The target was a hydrogenase from Bacillota, possibly a single domain of the protein.

Target sequence: MRREKVVVLGCGNLLAGDDGVGIEVLRRLEEEGVPPGVALVEAGAPGLGLLDFMVGAERVVIVDAVAGGGPPGEVVRWREEEIPAVRGRALTVHDVGIREALAWGRRAAPGAMPREVVVIGIRVAGTEAWHMGLSPAVAAAVPEAARRVRAEIERRPGAS

Starting nanobody, numbered sequentially along the chain: QVQLQESGGGLVQAGGSLRLSCAASGTTVRNQNSGWYRQAPGKERELVAGISGSGSTKYADSVKGRFTISRDNAKNTVYLQMNSLKPEDTAVYYCAVQAPRSPRSRIAYVYWGQGTQVTVSS

Predicted starting complex, target first:
Amino acid sequence: MRREKVVVLGCGNLLAGDDGVGIEVLRRLEEEGVPPGVALVEAGAPGLGLLDFMVGAERVVIVDAVAGGGPPGEVVRWREEEIPAVRGRALTVHDVGIREALAWGRRAAPGAMPREVVVIGIRVAGTEAWHMGLSPAVAAAVPEAARRVRAEIERRPGAS
Amino acid sequence: QVQLQESGGGLVQAGGSLRLSCAASGTTVRNQNSGWYRQAPGKERELVAGISGSGSTKYADSVKGRFTISRDNAKNTVYLQMNSLKPEDTAVYYCAVQAPRSPRSRIAYVYWGQGTQVTVSS
């Protein structure tokens, strides 16, 4: 039976400008390589479907665009309990935010949920640009975001 | 290898309609984010319409109510129905699909078609 120590979930839509930043970070991590026991997974549609990607993982790192709350390109780290209420994704299936999906999973199937969830967020402007690719500020943040995710991968559990 | 074949462009009078098609091969459009972009002379390429893997749609404000994006999984094709066309809709239209690079990788990339010209005369 296979078990993943860490699953890195990238969320986003590469066709919707900065909303693709989570996937761009995953692409960078894949190109650089990750240790055994780490899976890089595109979550696709966020919401309750997000939970299916967490089964069997000890820790989950979610990489996602975060609208507002600071300058575009700022990289933030949230423990599960720190995740802001509803930071919706463009083109979501159910308009269910990450915080709400996690709370539901822990209530409905606690034994299947990971022991720890961390979000590495990349701040984007409040209005997404309908352009190809990432804005300059967000593109410039991809290396730092990848570094922060790699630090989470290498972090010993409980040492937050 | 992923390939996208666009068709349906052409010359049309203002007020007319066109339907663009984007047939994919080497990947499936089922459950993948797809979109149509356009580029007018002297302007940057802009997203016109997007459809998510789950079927949610988004449109540029300039085309809302006139354009409809859709996906036919059986034909592995993404469509853009363009009604009430205006001269300012004149552009090269590009199909884009977010799809995995290979069967072994779950990390997606964006693939592009070659573009199809839409010209709307006044």
């Amino acid at each position: 039976m296979r078990r993943e120590k860490v699953v890195v979930l990238g969320c986003g839509n590469l066709l919707a400008g900065d909303d693709g930043v989570g996937i761009e970070v995953l692409r960078r991590l894949e190109e650089e390589g990750v240790p055994p026991g780490v899976a890089l997974v595109e979550a696709g549609a966020p919401g309750l479907g997000l939970l299916d990607f967490m089964v069997g993982a000890e820790r989950v790192v979610i990489v996602d665009a975060v609208a507002g709350g600071g300058p575009p390109g700022e990289v933030v780290r949230w423990r599960e309990e720190e995740i802001p209420a509803v930071r919706g994704r463009a083109l979501t299936v159910h308009d269910v935010g990450i915080r709400e999906a996690l709370a539901w999973g822990r209530r409905a199937a606690p034994g299947a949920m990971p022991r720890e969830v961390v979000v590495i967020g990349i701040r984007v402007a409040g209005t997404e640009a309908w352009h190809m690719g990432l804005s300059p500020a967000v593109a410039a943040a991809v290396p730092e975001a990848a570094r922060r995710v790699r630090a989470e991968i290498e972090r010993r559990p409980g040492a937050s | 290898q992923v390939q996208l074949q666009e068709s349906g462009g052409g010359l049309v009078q203002a007020g007319g309609s066109l339907r663009l098609s984007c047939a994919a091969s080497g990947t499936t459009v089922r459950n993948q984010n797809s979109g149509w972009y356009r580029q007018a002379p002297g302007k940057e390429r802009e997203l016109v319409a997007g459809i998510s893997g789950s079927g949610s749609t988004k449109y540029a404000d300039s085309v809302k109510g006139r354009f409809t994006i859709s996906r036919d999984n059986a034909k592995n094709t993404v469509y853009l129905q363009m009604n009430s066309l205006k001269p300012e809709d004149t552009a090269v239209y590009y199909c884009a699909v977010q799809a995995p690079r290979s069967p072994r990788s779950r990390i997606a990339y964006v693939y592009w078609g070659q573009g199809t010209q839409v010209t709307v005369s006044s």

All structures and outcomes here were computed, with each design judged at its predicted interface, and none was measured.

The first candidate combined Ser56Thr and Thr57Lys, and its computed binding was about level with that of the starting design, which remained the reference. Neither of these CDR2 positions kept a steady contact with the target, before or after. The added methyl group and positive charge apparently had nothing to engage.

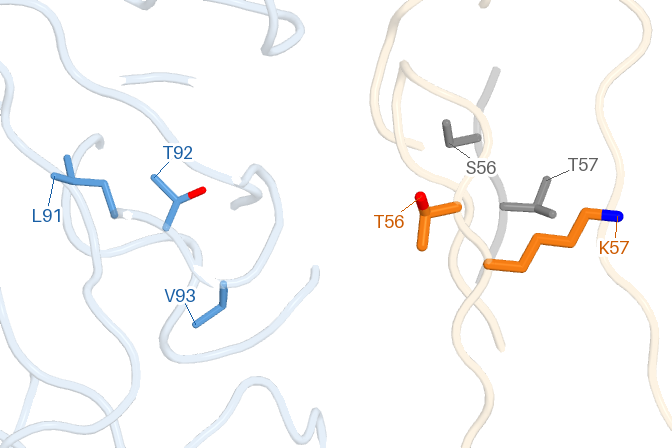
Binder replacements Ser56Thr and Thr57Lys with target Leu91, Thr92 and Val93, showing old side chains in gray, new ones in orange and target residues in blue. Throughout, dashed lines are the polar contacts of just the one model drawn; the text goes by what most predictions agree on, which may be fewer bonds.

With Asn33Asp, predicted binding fell far below the reference, and the replacement was dropped. The binder's Asn33, in CDR1, had rested against Asn13 in a target loop, whereas the variant could not be placed on the target with confidence. Aspartate is nearly the same shape as asparagine, so the likely cause was its negative charge or the loss of the amide's hydrogen-bond donor.

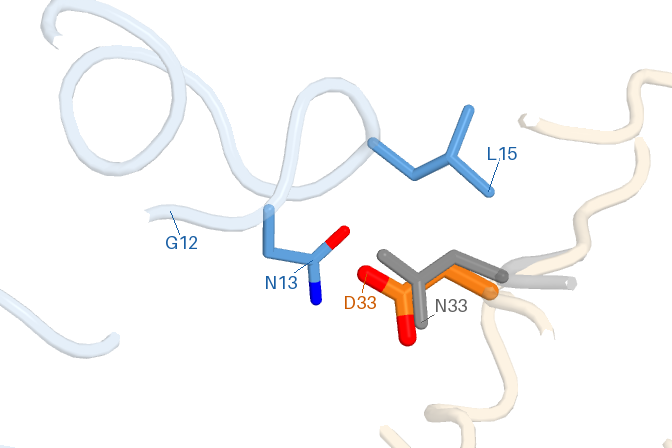
Binder replacement Asn33Asp with target Gly12, Asn13 and Leu15.

Making Gly35Ala left modelled binding about where it was. The CDR1 glycine had only grazed the target's Leu15, while alanine packed against both Leu15 and Trp130. There seemed to be room for a methyl group between these hydrophobic residues, but filling it brought no clear benefit, and the reference kept its glycine.

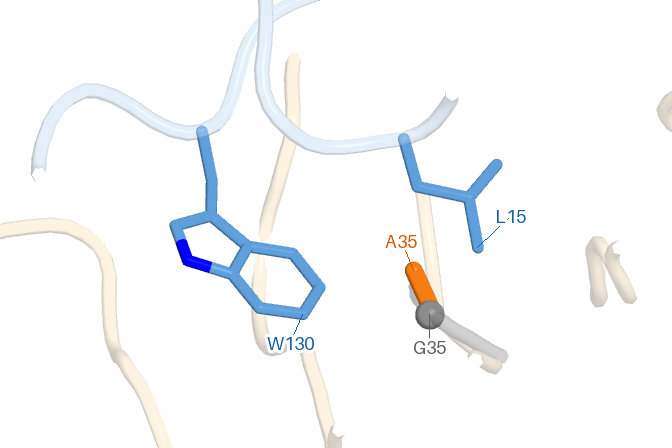
Binder replacement Gly35Ala with target Leu15 and Trp130.

The Ser52Met variant's predicted affinity stayed level with the reference. Serine at this CDR2 position had no lasting contact, and the longer methionine reached the target's Asn13. A flexible, nonpolar side chain laid against a polar amide may simply have gained too little to matter. It was not carried forward.

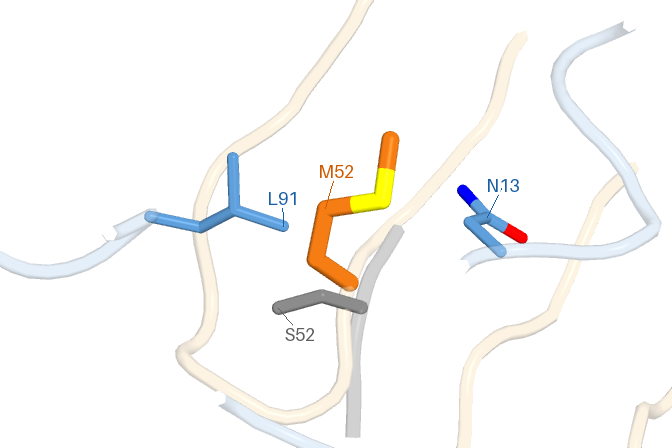
Binder replacement Ser52Met with target Asn13 and Leu91.

The Gln98Ser variant was predicted to bind about as strongly as the reference. In CDR3, Gln98 had packed against the target's Leu14 and formed hydrogen bonds to that residue's backbone and to Glu42. Serine lost these interactions and only brushed Leu14 and Leu15. The contacts did not explain why so much could be given up at no apparent cost, though they warned against assuming that a well-connected residue is indispensable. Gln98 was retained.

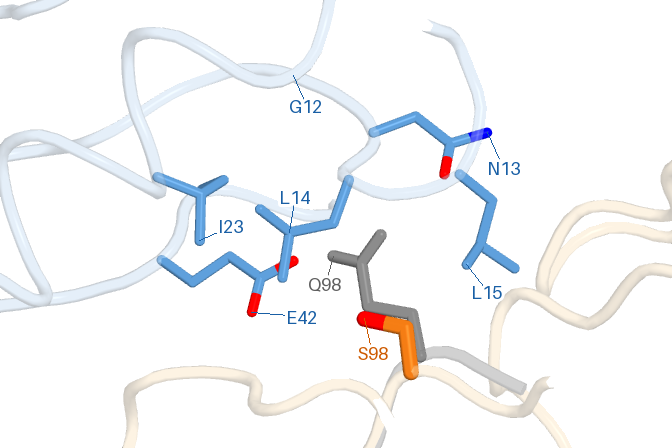
Binder replacement Gln98Ser with target Gly12, Asn13, Leu14, Leu15, Ile23 and Glu42.

Tyr109Pro was computed to be strongly negative for binding and was discarded. The CDR3 tyrosine had lain against Arg27 on a target helix, and with proline no reliable pose emerged. Besides removing the aromatic ring, proline restricts the backbone and lacks an amide hydrogen. It may therefore have distorted the adjoining stretch of the binder, where Ile107, Ala108 and Val110 all engaged the target.

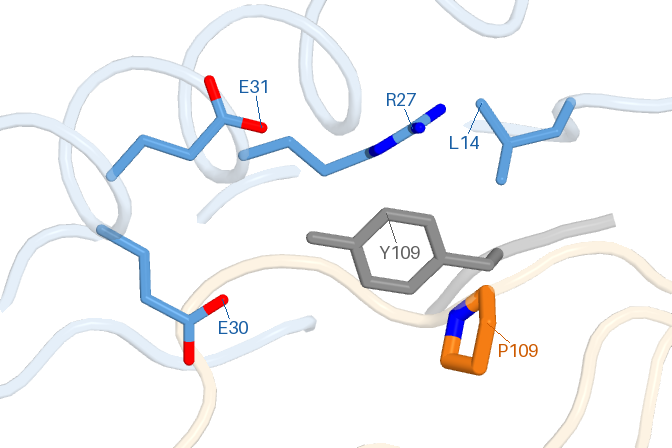
Binder replacement Tyr109Pro, laid onto the earlier design's pose, with target Leu14, Arg27, Glu30 and Glu31.

After Gln98Phe, modelled binding moved sharply downward, so the reference stood. Glutamine's contacts with the target's Leu14 and Glu42 gave way to an uncertain placement of the whole binder. Serine had shed the same hydrogen bonds without penalty, so their loss alone was an unlikely explanation. More plausibly, a rigid, bulky ring did not fit a site lined by backbone polar groups and a carboxylate.

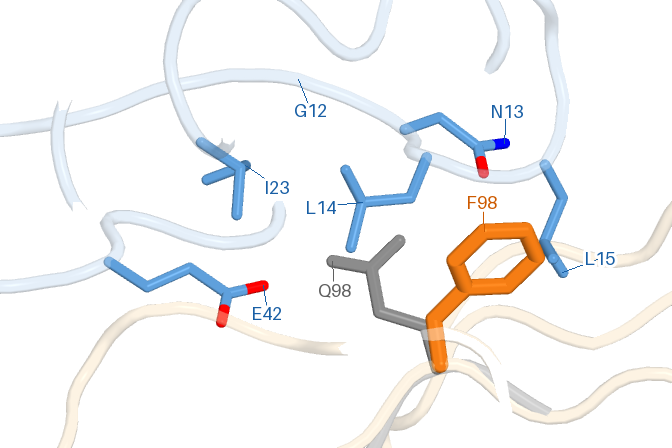
Binder replacement Gln98Phe, laid onto the earlier design's pose, with target Gly12, Asn13, Leu14, Leu15, Ile23 and Glu42.

Introducing Lys58Asn raised predicted binding, and this candidate became the reference. The CDR2 lysine had packed against the target's Trp130. Asparagine preserved that contact and added a hydrogen bond to the backbone of target Glu128, in the same loop. A shorter, neutral side chain may have sat more comfortably beside the tryptophan, with the new bond as a possible contributor.

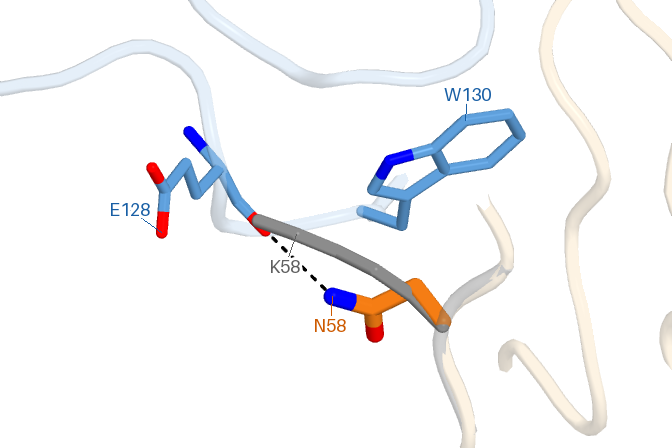
Binder replacement Lys58Asn, with the old binder laid onto the new pose, beside target Glu128 and Trp130.

The expected affinity of the Arg106Lys variant was much the same as that of the new reference. Both basic side chains at this CDR3 position made only glancing contact with the target's Glu42, so the exchange changed little locally. Elsewhere, the binder's Asn33 gained a hydrogen bond to the backbone of target Gly12, without a discernible benefit. Arg106 stayed in place.

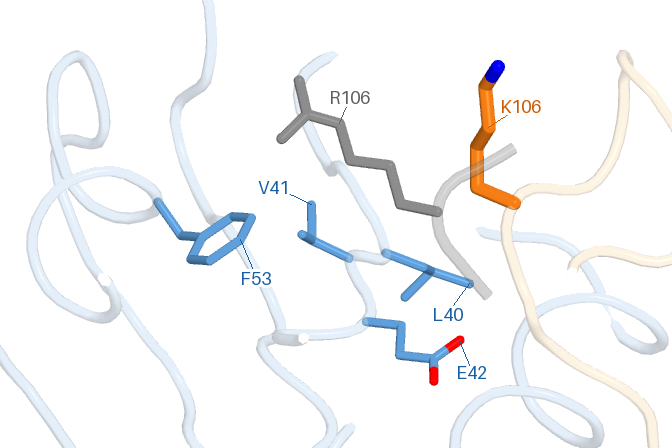
Binder replacement Arg106Lys with target Leu40, Val41, Glu42 and Phe53.

The Ala108Tyr variant was predicted to bind far less strongly and was set aside. Ala108, in CDR3, had used its backbone to hydrogen-bond with Glu42 on a target strand, but the tyrosine variant had no dependable binding arrangement. A backbone bond requires the chains to approach closely, and a large aromatic side chain probably prevented that.

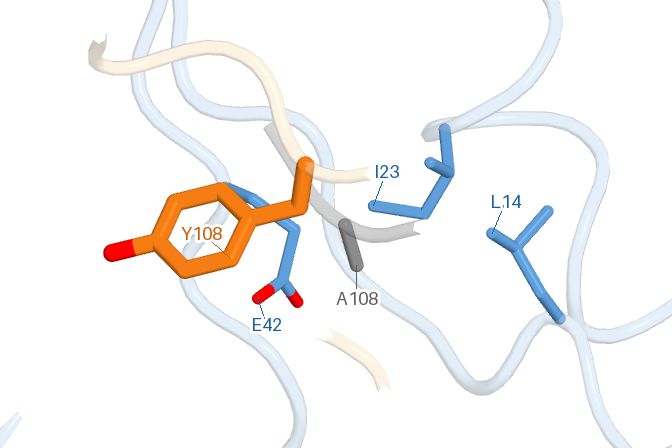
Binder replacement Ala108Tyr with target Leu14, Ile23 and Glu42.

For Gly50Val, the computed effect on binding was negative, and glycine was kept. This CDR2 residue had been in slight contact with the target's Trp130, and with valine the pose became uncertain. The lack of a side chain may have been what left room for the tryptophan, in which case a branched valine would have crowded it despite being hydrophobic.

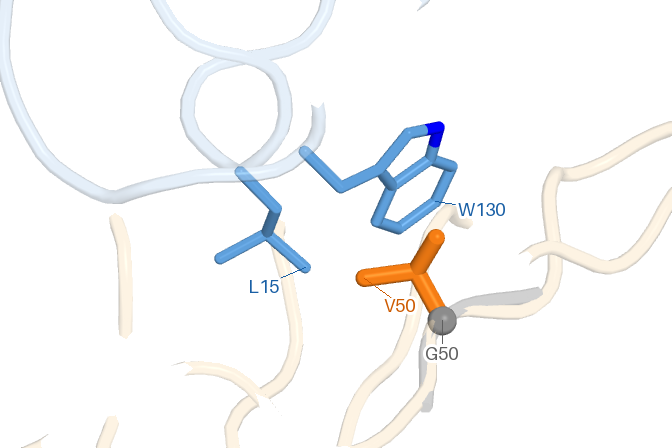
Binder replacement Gly50Val, laid onto the earlier design's pose, with target Leu15 and Trp130.

Ser34Thr moved predicted binding neither up nor down to any clear degree. Serine and threonine at this CDR1 position both skimmed the target's Leu15 and Trp130. The extra methyl group was accommodated but produced no firmer packing, and the reference was unchanged.

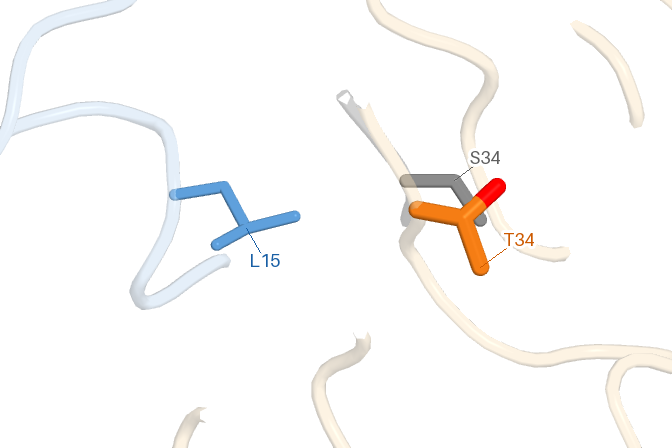
Binder replacement Ser34Thr with target Leu15.

Making Asn58His left computed binding essentially as it was, so Asn58 remained. Histidine still packed against the target's Trp130 but did not form the hydrogen bond to the Glu128 backbone. That weakened the case for the bond as the source of the earlier gain. A reading that fitted lysine, asparagine and histidine alike was that this position preferred a compact, largely neutral polar group to a long, charged one.

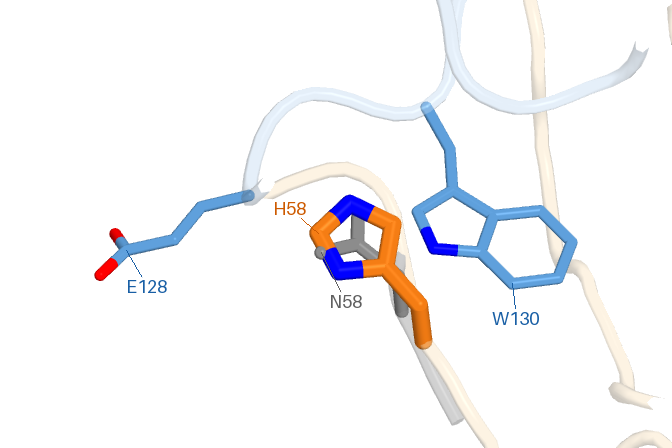
Binder replacement Asn58His with target Glu128 and Trp130.

A candidate combining Arg30Ser, Ser54Leu and Tyr109Lys rose above the reference in predicted affinity and replaced it. Binder positions 30, in CDR1, and 54, in CDR2, had no steady target contact on either side of the change. In CDR3, position 109 gave up tyrosine's packing against the target's Arg27, and lysine only brushed Leu14. The binder's Arg101 now packed against Arg27 instead, although this brought like charges close together.

These contacts offered no clear reason for the gain, and no replacement could be credited individually. They did suggest that the ring of Tyr109 was dispensable, which made backbone restriction the likelier explanation for the earlier proline result.

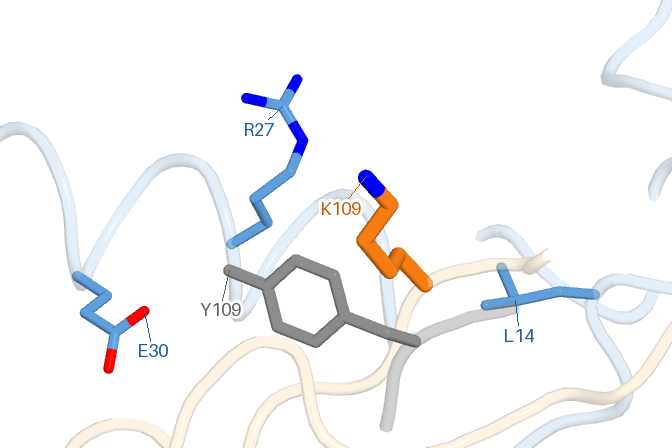
Binder replacement Tyr109Lys with target Leu14, Arg27 and Glu30.

The Ala96Leu variant was expected to bind much less strongly than the reference and was not kept. Ala96, at the base of CDR3, had lightly touched the target's Leu15, and leucine left the complex without a convincing pose. The light contact probably did not signal spare room. Leucine may have collided with the target or displaced the binder's own residues around Leu15.

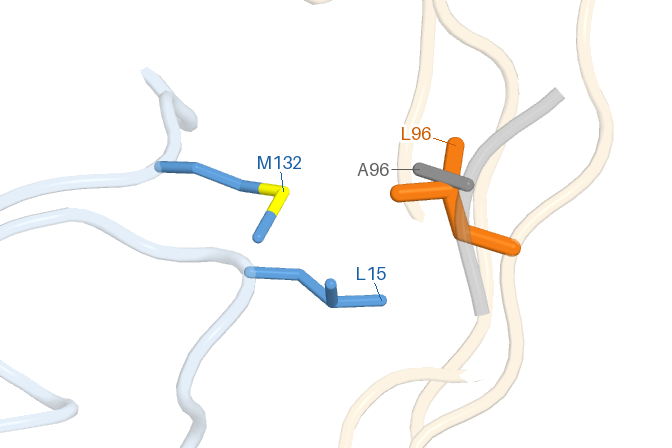
Binder replacement Ala96Leu with target Leu15 and Met132.

Together, Ser52Thr and Ala108Gly were computed to be positive for binding, and both entered the reference. By this stage the binder's Ser52 was packing against the target's Trp130, and threonine did likewise. Gly108 preserved the backbone hydrogen bond to target Glu42, while the binder's Val110 gained contact with target Met132. Glycine may have let CDR3 settle closer, or threonine may have fitted the tryptophan better, but neither replacement was tested alone.

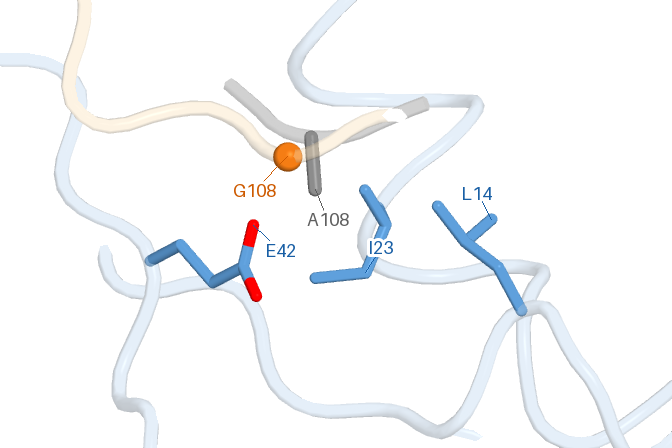
Binder replacement Ala108Gly with target Leu14, Ile23 and Glu42.

With Gly108Tyr and Lys109His, modelled binding dropped steeply, and the pair was rejected. The reference had held the target's Glu42 through the backbone of Gly108, with Lys109 just reaching Leu14, whereas this variant could not be positioned reliably. Tyrosine at 108 had already been very unfavorable on its own in an earlier design, making it the likelier cause. The effect of histidine remained unknown.

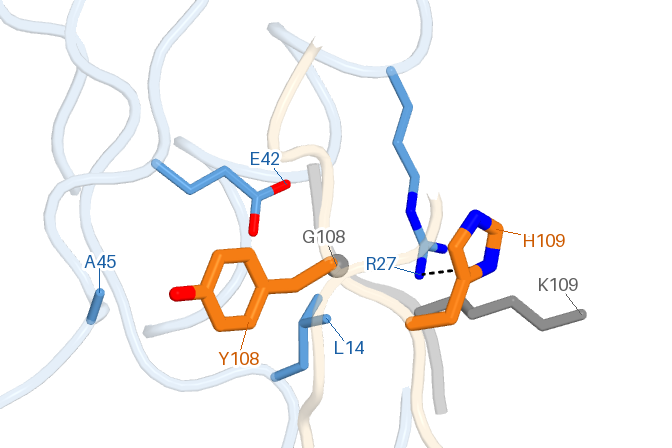
Binder replacements Gly108Tyr and Lys109His with target Leu14, Arg27, Glu42 and Ala45.

Introducing Arg106Ser increased predicted binding, and the candidate became the reference. Arginine had by then been packing against Val41 on the target strand, while serine formed a hydrogen bond to the backbone of neighboring Glu42. Since lysine had earlier made no difference, the inference was that a short polar side chain suited the strand's backbone better than either long, basic one.

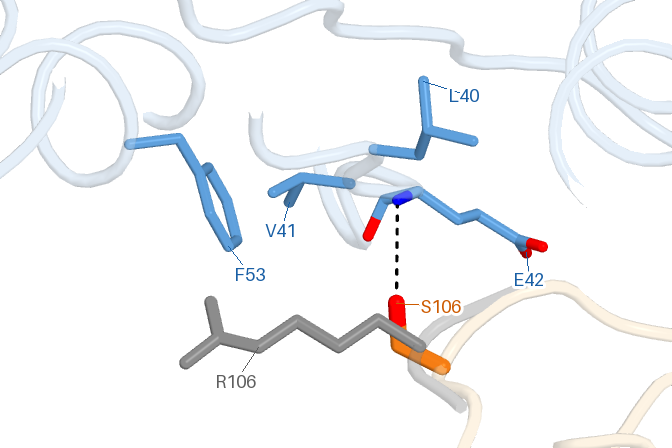
Binder replacement Arg106Ser with target Leu40, Val41, Glu42 and Phe53.

That candidate was the best overall, with a confidently modelled interface and predicted binding far above that of the starting design. It carried Arg30Ser, Ser52Thr, Ser54Leu, Lys58Asn, Arg106Ser, Ala108Gly and Tyr109Lys.

Final sequence: QVQLQESGGGLVQAGGSLRLSCAASGTTVSNQNSGWYRQAPGKERELVAGITGLGSTNYADSVKGRFTISRDNAKNTVYLQMNSLKPEDTAVYYCAVQAPRSPRSSIGKVYWGQGTQVTVSS

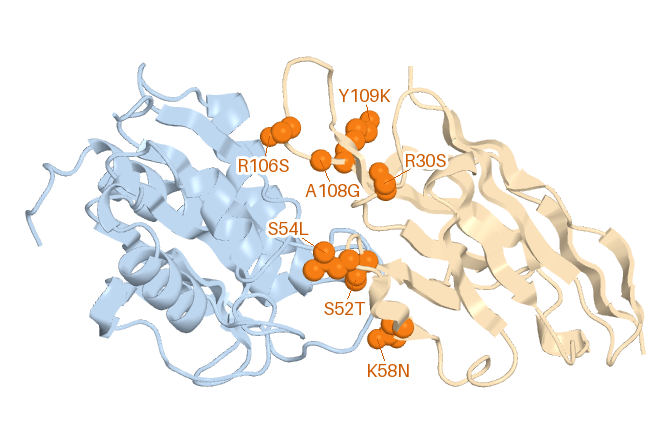
The whole final complex, with the target in pale blue, the binder in pale orange and the side chains that differ from the start as orange spheres.

In the final model, the binder's Leu54 had come to rest against target Ala45, and Ser105 hydrogen-bonded to target Glu30. Binder Asn58 still packed against Trp130 but no longer showed its bond to Glu128, another reason to give that bond little weight.

Overall, the predictions favored a binder that covered the target's hydrophobic loop residues Leu14, Leu15, Trp130 and Met132 while holding CDR3 against the adjacent helix and strand. Binder Tyr37 hydrogen-bonded to the Leu15 backbone and joined Val110 and Trp112 against Met132, with Val110 also covering Leu14 and Leu15. Binder Leu47, Thr52 and Asn58 packed against Trp130, and Ile107 lay across target Leu26, Arg27, Glu30 and Leu40. The aromatic and aliphatic residues at 37, 47, 107, 110 and 112 were never varied, so the case for keeping them rested on their contacts alone.

Among the binder positions tested, the predictions favored serine at 106 and glycine or alanine at 108, both bonding with the target's Glu42. They also favored neutral asparagine at 33, asparagine or histidine at 58, glutamine or serine at 98, and small residues at 50 and 96. They disfavored a negative charge at 33, proline at 109, aromatic rings at 98 or 108, valine at 50 and leucine at 96. Added bulk was at best neutral when tested alone, and this target appeared to prefer compact side chains that let the existing hydrophobic contacts and backbone hydrogen bonds fit closely.